Substitutions in a minibinder against a bacterial DUF2203 domain-containing protein

Target sequence: MPIEHPAPRIFTLDEALSVFPRVTALTDHAVSAAAVVEAQLVAVKESAERRKELEAEYADVVRGWAQDVMRLGCEVKGLWLVDFDNGEGYYCWRYPEERLEYFHDYASGFTGRTKIA

Starting binder, 71 residues: SKEERIKKAEELIEKAENIVKSGPFKLLRRLMEADDEEREALEEEVNRQFEEDVRKEFSFIYEAQDLLEQN

Co-folded model of the target and the binder:
């Protein structure tokens, strides 16, 4: 296993791009698992006990995803949203964007992001 | 009206898509860094916060479904 990063890592763009395929693979898997549980939740909304079990399963999928992504040195700012700290701000990605191509400074946040190139 | 119900349902679905907030993720980071003495209590609180946000997400989804099923 690669070395775990309990604290956020500082990335160059090349380093972020090198890690990015792992982030998309982890996220694709988690989104798929969450979608299966979501379909069950939508179908069973009238059973309070079954709903609580499914909500816990959904929460487990999301938490596991966030842990896996954080272990790569990334930060997670919201569901399916991954930031790569570069010392001046964040390279910013959110599922299902195909590429890592946005940046925002520390103050601007997701809504203030612009394209890198 | 029917149009208003559809618009409200769309707003609820959008809210649901982003309901898991930064709080649970911040606490999860703290848990990953925790020593043995703090770990069990932090894990319980992390799980509680994620489950609370997920429950809220699906409450918005169910409300949206109810609006769309009205005549």
């Amino acid at each position: 296993m690669p070395i775990e990063h309990p604290a956020p890592r500082i990335f160059t763009l090349d380093e972020a791009l090198s890690v990015f395929p792992r982030v998309t693979a982890l996220t694709d898997h988690a989104v798929s698992a969450a979608a299966v549980v979501e379909a069950q939740l939508v179908a069973v909304k009238e059973s309070a006990e079954r709903r609580k079990e499914l909500e816990a399963e959904y929460a487990d999928v999301v938490r596991g995803w966030a842990q896996d992504v954080m272990r790569l040195g990334c930060e997670v700012k919201g569901l399916w949203l991954v930031d790569f700290d570069n010392g001046e701000g964040y390279y910013c990605w959110r599922y299902p964007e195909e590429r890592l191509e946005y940046f925002h400074d520390y103050a601007s946040g997701f809504t203030g992001r612009t394209k890198i190139a | 009206s029917k149009e208003e119900r559809i618009k409200k349902a769309e707003e609820l679905i959008e809210k649901a898509e982003n309901i898991v907030k930064s709080g649970p993720f911040k606490l999860l980071r703290r848990l990953m860094e925790a020593d043995d003495e703090e770990r069990e209590a932090l894990e319980e609180e992390v799980n509680r916060q994620f489950e609370e946000d997920v429950r809220k997400e699906f409450s918005f989804i169910y409300e949206a479904q109810d609006l769309l099923e009205q005549n």

All structures were computed, and every effect on binding was judged from those models rather than measured.

Mutant 1. V20→M + R29→Q pushed predicted binding upward. In the binder's loop, V20 had only grazed target G78 and L79, whereas M20 lay against target V62 and L79 and formed a backbone hydrogen bond with L79. In helix 2, Q29 kept the arginine's hydrogen bond to the target P6 backbone and its contacts with P8 and M70, but gave up A7 and the bond to C74. Better loop anchoring may have helped, though neither substitution was tested alone. Both entered the baseline.

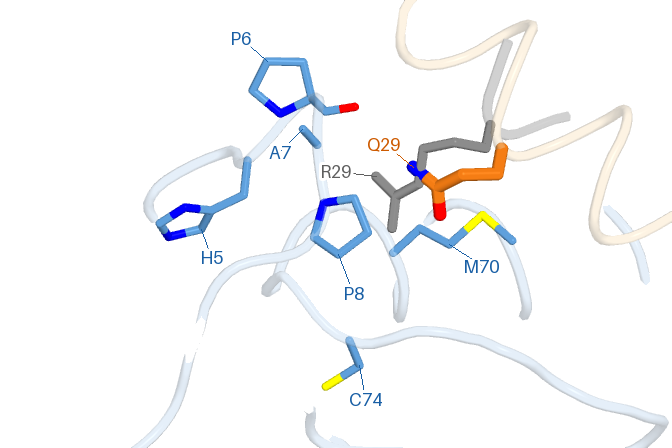
R29→Q beside target P6, P8, M70 and C74, with the old side chain gray, the new one orange and target residues blue. Dashes in these pictures mark polar contacts in a single prediction; the text goes by what most predictions agree on, which may be fewer bonds.

Mutant 2. Relative to the baseline, V54→L + Q65→I made the modelled interaction weaker. In binder helix 3, L54 retained target Y58 and A59 but lost E55, while I65 firmed up a faint contact with target V42. Nearby, binder F50 lost target V62, and binder E57 came close to the like-charged target E38. The longer leucine may have disturbed the helix's fit, but the two effects could not be separated.

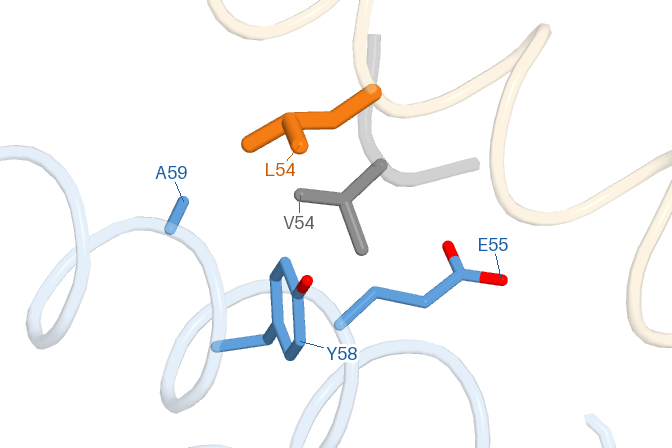
V54→L with target E55, Y58 and A59.

Mutant 3. E51→I was predicted to preserve affinity. The glutamate had rested against target A56, while isoleucine only brushed A59. Binder R55 gained a salt bridge to target E55, with no net benefit, and the baseline stayed.

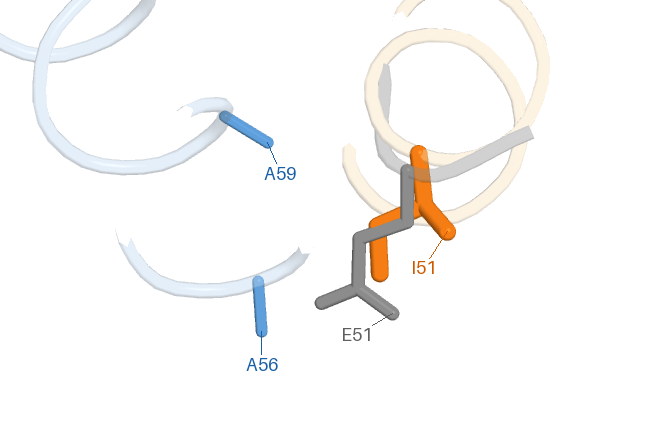
E51→I with target A56 and A59.

Mutant 4. As I read the prediction, M20→L was a non-event for binding. Leucine lost target V62 but kept both the side-chain contact and the backbone hydrogen bond with L79, suggesting that L79 was the more important partner. M20 was retained.

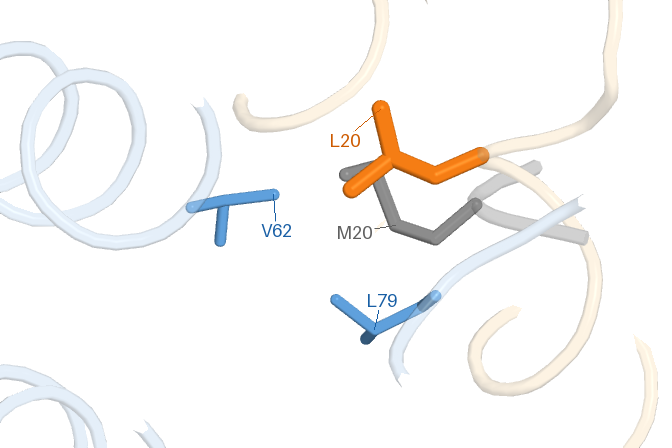
M20→L with target V62 and L79.

Mutant 5. K21→N + E57→M left predicted binding essentially where it was. Asparagine, like lysine, only skimmed target K77, G78 and L79. Methionine turned the glutamate's marginal contact with target Y58 into a closer one, but the pair brought no advantage and was not kept.

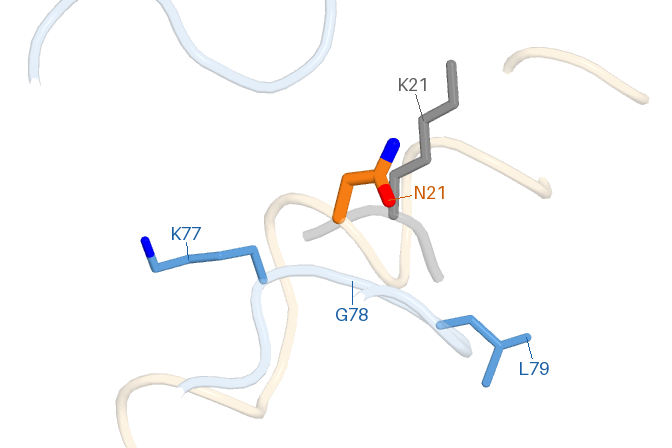
K21→N with target K77, G78 and L79.

Mutant 6. Against the baseline, K21→S made the modelled interaction neither stronger nor weaker. Serine had no persistent contact with the target, so the lysine's light touch on target K77, G78 and L79 appeared dispensable.

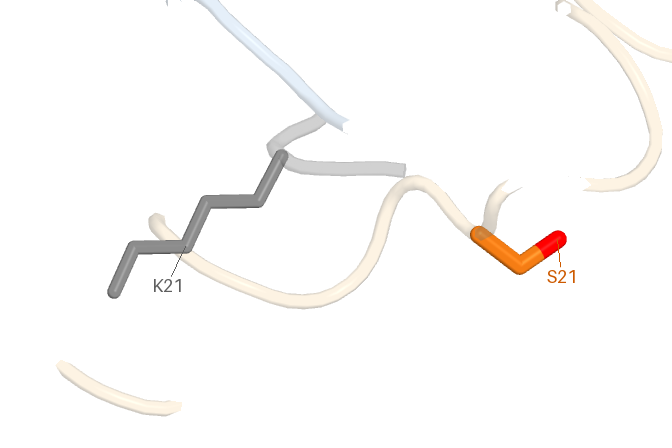
K21→S, with the old binder laid onto the new pose and no target residue close enough to draw.

Mutant 7. F50→Y was predicted to reduce affinity sharply. In binder helix 3, phenylalanine had lain against target V62 and R63. Tyrosine kept only R63, and binder M20 also lost its side-chain contact with target L79. The added hydroxyl probably fitted poorly in a snug, largely nonpolar site, where shedding its water would be costly.

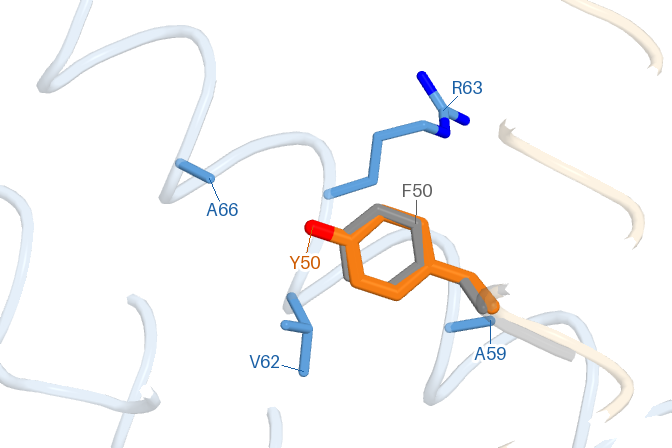
F50→Y with target A59, V62, R63 and A66.

Mutant 8. To my eye, E57→K was a predicted gain for binding. Lysine settled against target Y58, which the glutamate had hardly reached. Methionine had made that contact in mutant 5 without a gain, so the positive charge may have mattered, perhaps by favoring the aromatic ring or the nearby acidic target E38, although no salt bridge appeared. K57 joined the baseline.

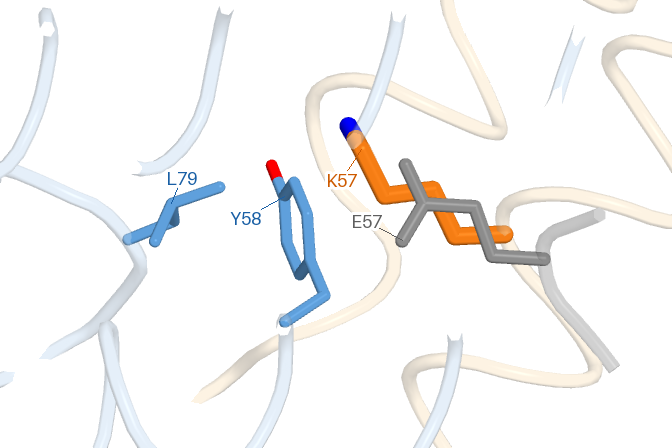
E57→K with target Y58 and L79.

Mutant 9. Q29→I + M32→Y drove predicted binding far downward. Isoleucine, which has no side-chain hydrogen-bond donor, lost the bond to the target P6 backbone and the contact with P8. Y32 hydrogen-bonded to the backbone of target Q67 in place of methionine's side-chain packing. Both still touched target M70, but binder E33 lost target A7. Helix 2 seemed to have released the target's N-terminal loop, though the blame could not be divided.

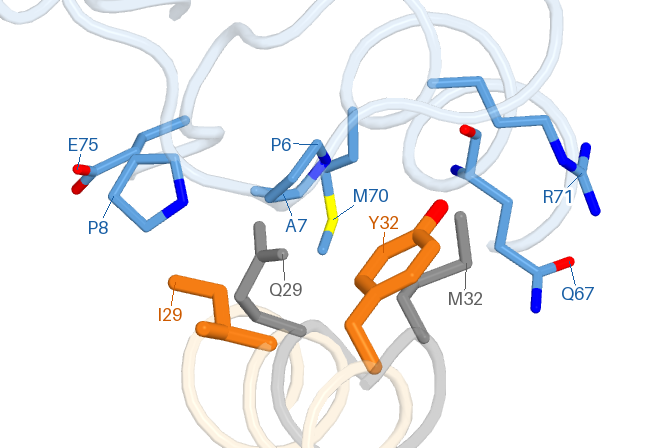
Q29→I + M32→Y with target P6, A7, P8, Q67 and M70.

Mutant 10. Relative to the baseline, L28→I + R55→K weakened the computed interaction. In binder helix 2, I28 kept target R63, Q67 and M70 but no longer reached A66. In helix 3, K55 made only glancing contact with target E55, which arginine had rested against. Either isoleucine's branching near the backbone or lysine's shorter reach could have been responsible.

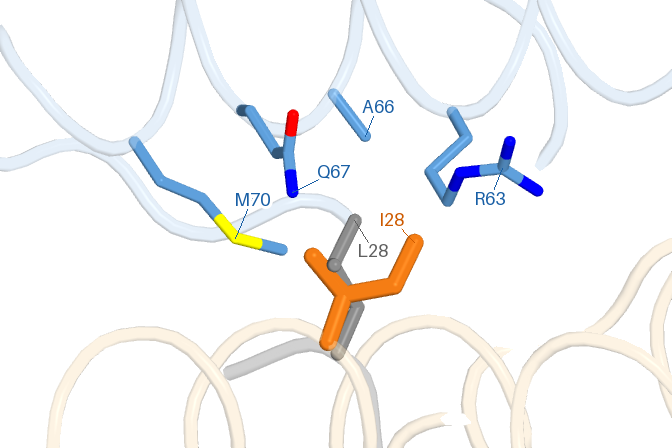
L28→I with target R63, A66, Q67 and M70.

Mutant 11. M32→F was predicted to lower affinity. The ring kept target M70 and reached R71 but lost Q67, while binder Q29 and E33 lost target P8 and A7, respectively. As in mutant 9, an aromatic residue here came with a looser hold on the N-terminal loop, suggesting that flexible methionine fitted the space better.

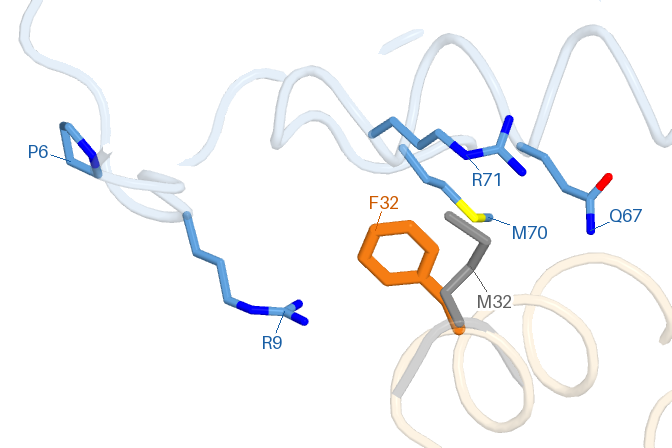
M32→F with target P6, Q67, M70 and R71.

Mutant 12. By my reading, F50→W + Y62→I was a large predicted loss for binding. W50 still met target V62 and R63. I62, further along helix 3, kept target L41, K45 and R51 but lost the hydrogen bond to the L41 backbone. Binder L28, E51 and F58 slipped off target A66, A56 and E38, respectively. Given mutant 7, I suspected crowding by tryptophan, but it was not tested alone.

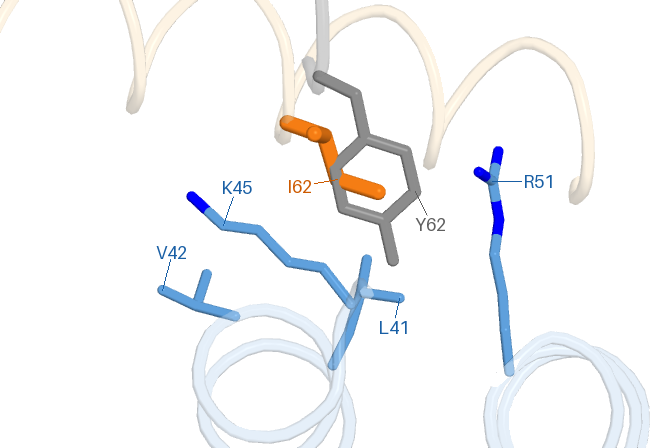
Y62→I with target L41, V42, K45 and R51.

Mutant 13. E43→I moved predicted binding in neither direction. The glutamate had been just within reach of target R63, and isoleucine made no lasting contact, consistent with a position outside the main interface.

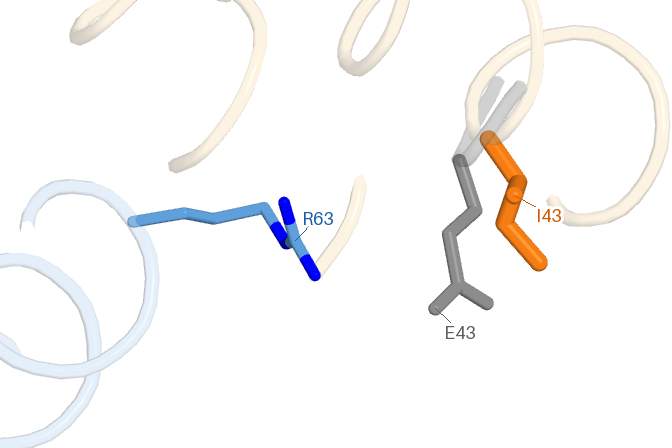
E43→I with target R63.

Mutant 14. Compared with the baseline, Y62→Q left the modelled interaction about as strong. Glutamine gave up the hydrogen bond to target L41 and the packing against L41 and K45, and only grazed R51. The contacts did not explain why so much could be lost at so little cost.

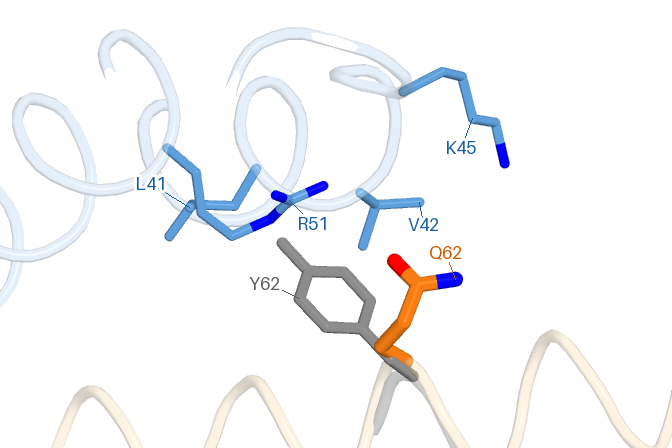
Y62→Q with target L41, V42, K45 and R51.

Mutant 15. E51→Q was expected to preserve affinity. Glutamine traded the contact with target A56 for faint ones with A56 and A59. Together with mutant 3, this suggested that the negative charge contributed little.

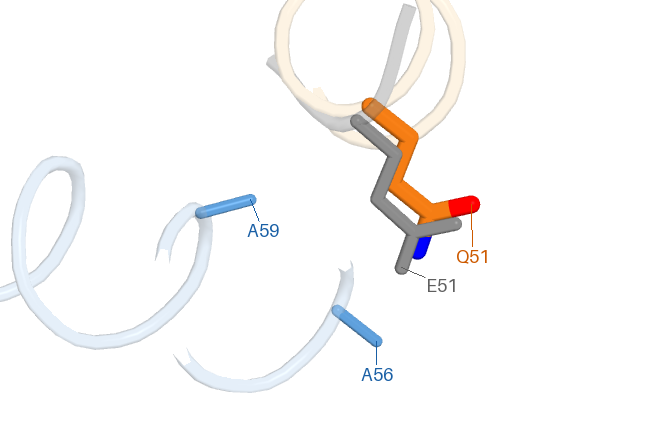
E51→Q with target A56 and A59.

Mutant 16. As I saw it, Y62→L made no real difference to predicted binding. Leucine kept target L41, K45 and R51 without the hydrogen bond. Binder F58 shifted from target E38 toward L54 and E55, while binder I61 picked up E38. This tolerance strengthened the suspicion that W50 had caused the loss in mutant 12.

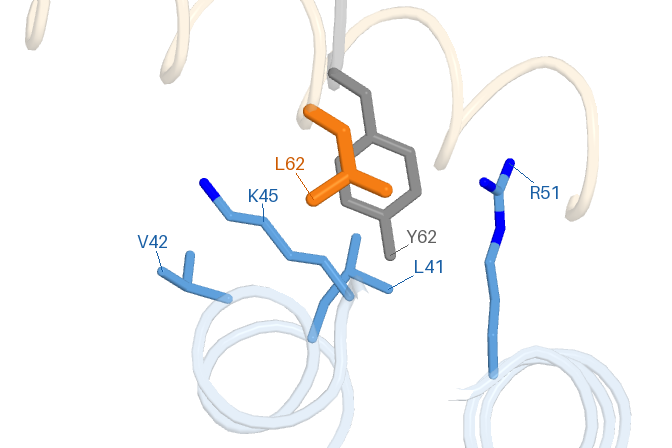
Y62→L with target L41, V42, K45 and R51.

The best design was mutant 8, carrying V20→M + R29→Q + E57→K. It had a confidently modelled interface and was predicted to bind far better than the starting binder.

Final sequence: SKEERIKKAEELIEKAENIMKSGPFKLLQRLMEADDEEREALEEEVNRQFEEDVRKKFSFIYEAQDLLEQN

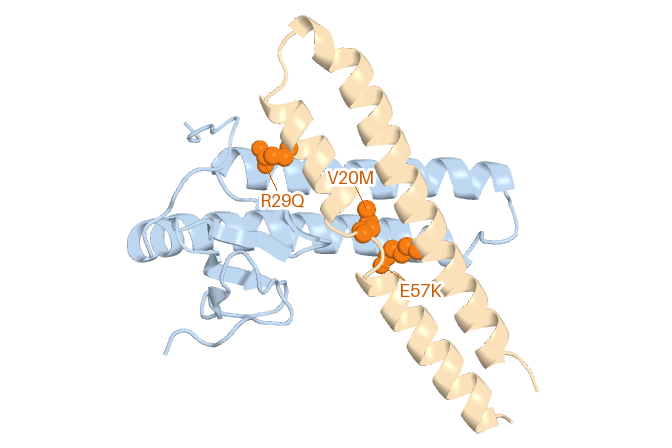
The final complex, with the target pale blue, the binder pale orange and the side chains that differ from the start as orange spheres.

The predictions favored a closely fitted nonpolar core, with binder F25, L28, M32 and F50 covering the target helix from V62 to M70, and binder V54 and F58 continuing toward target Y58 and L41. F25 and F58 were never varied, so their roles rested on contacts alone. Around this core, the models favored methionine or leucine at binder position 20 against target L79, a hydrogen-bond donor such as glutamine at 29 for the target P6 backbone, and lysine at 57 beside target Y58. Binder positions 21, 43 and 51 tolerated the replacements tried, and 62 accepted glutamine or leucine. The predictions argued most clearly against enlarging F50 or placing an aromatic ring at 32, and less conclusively against I28, I29, L54, K55 and I65 in the binder, each tested only as part of a pair.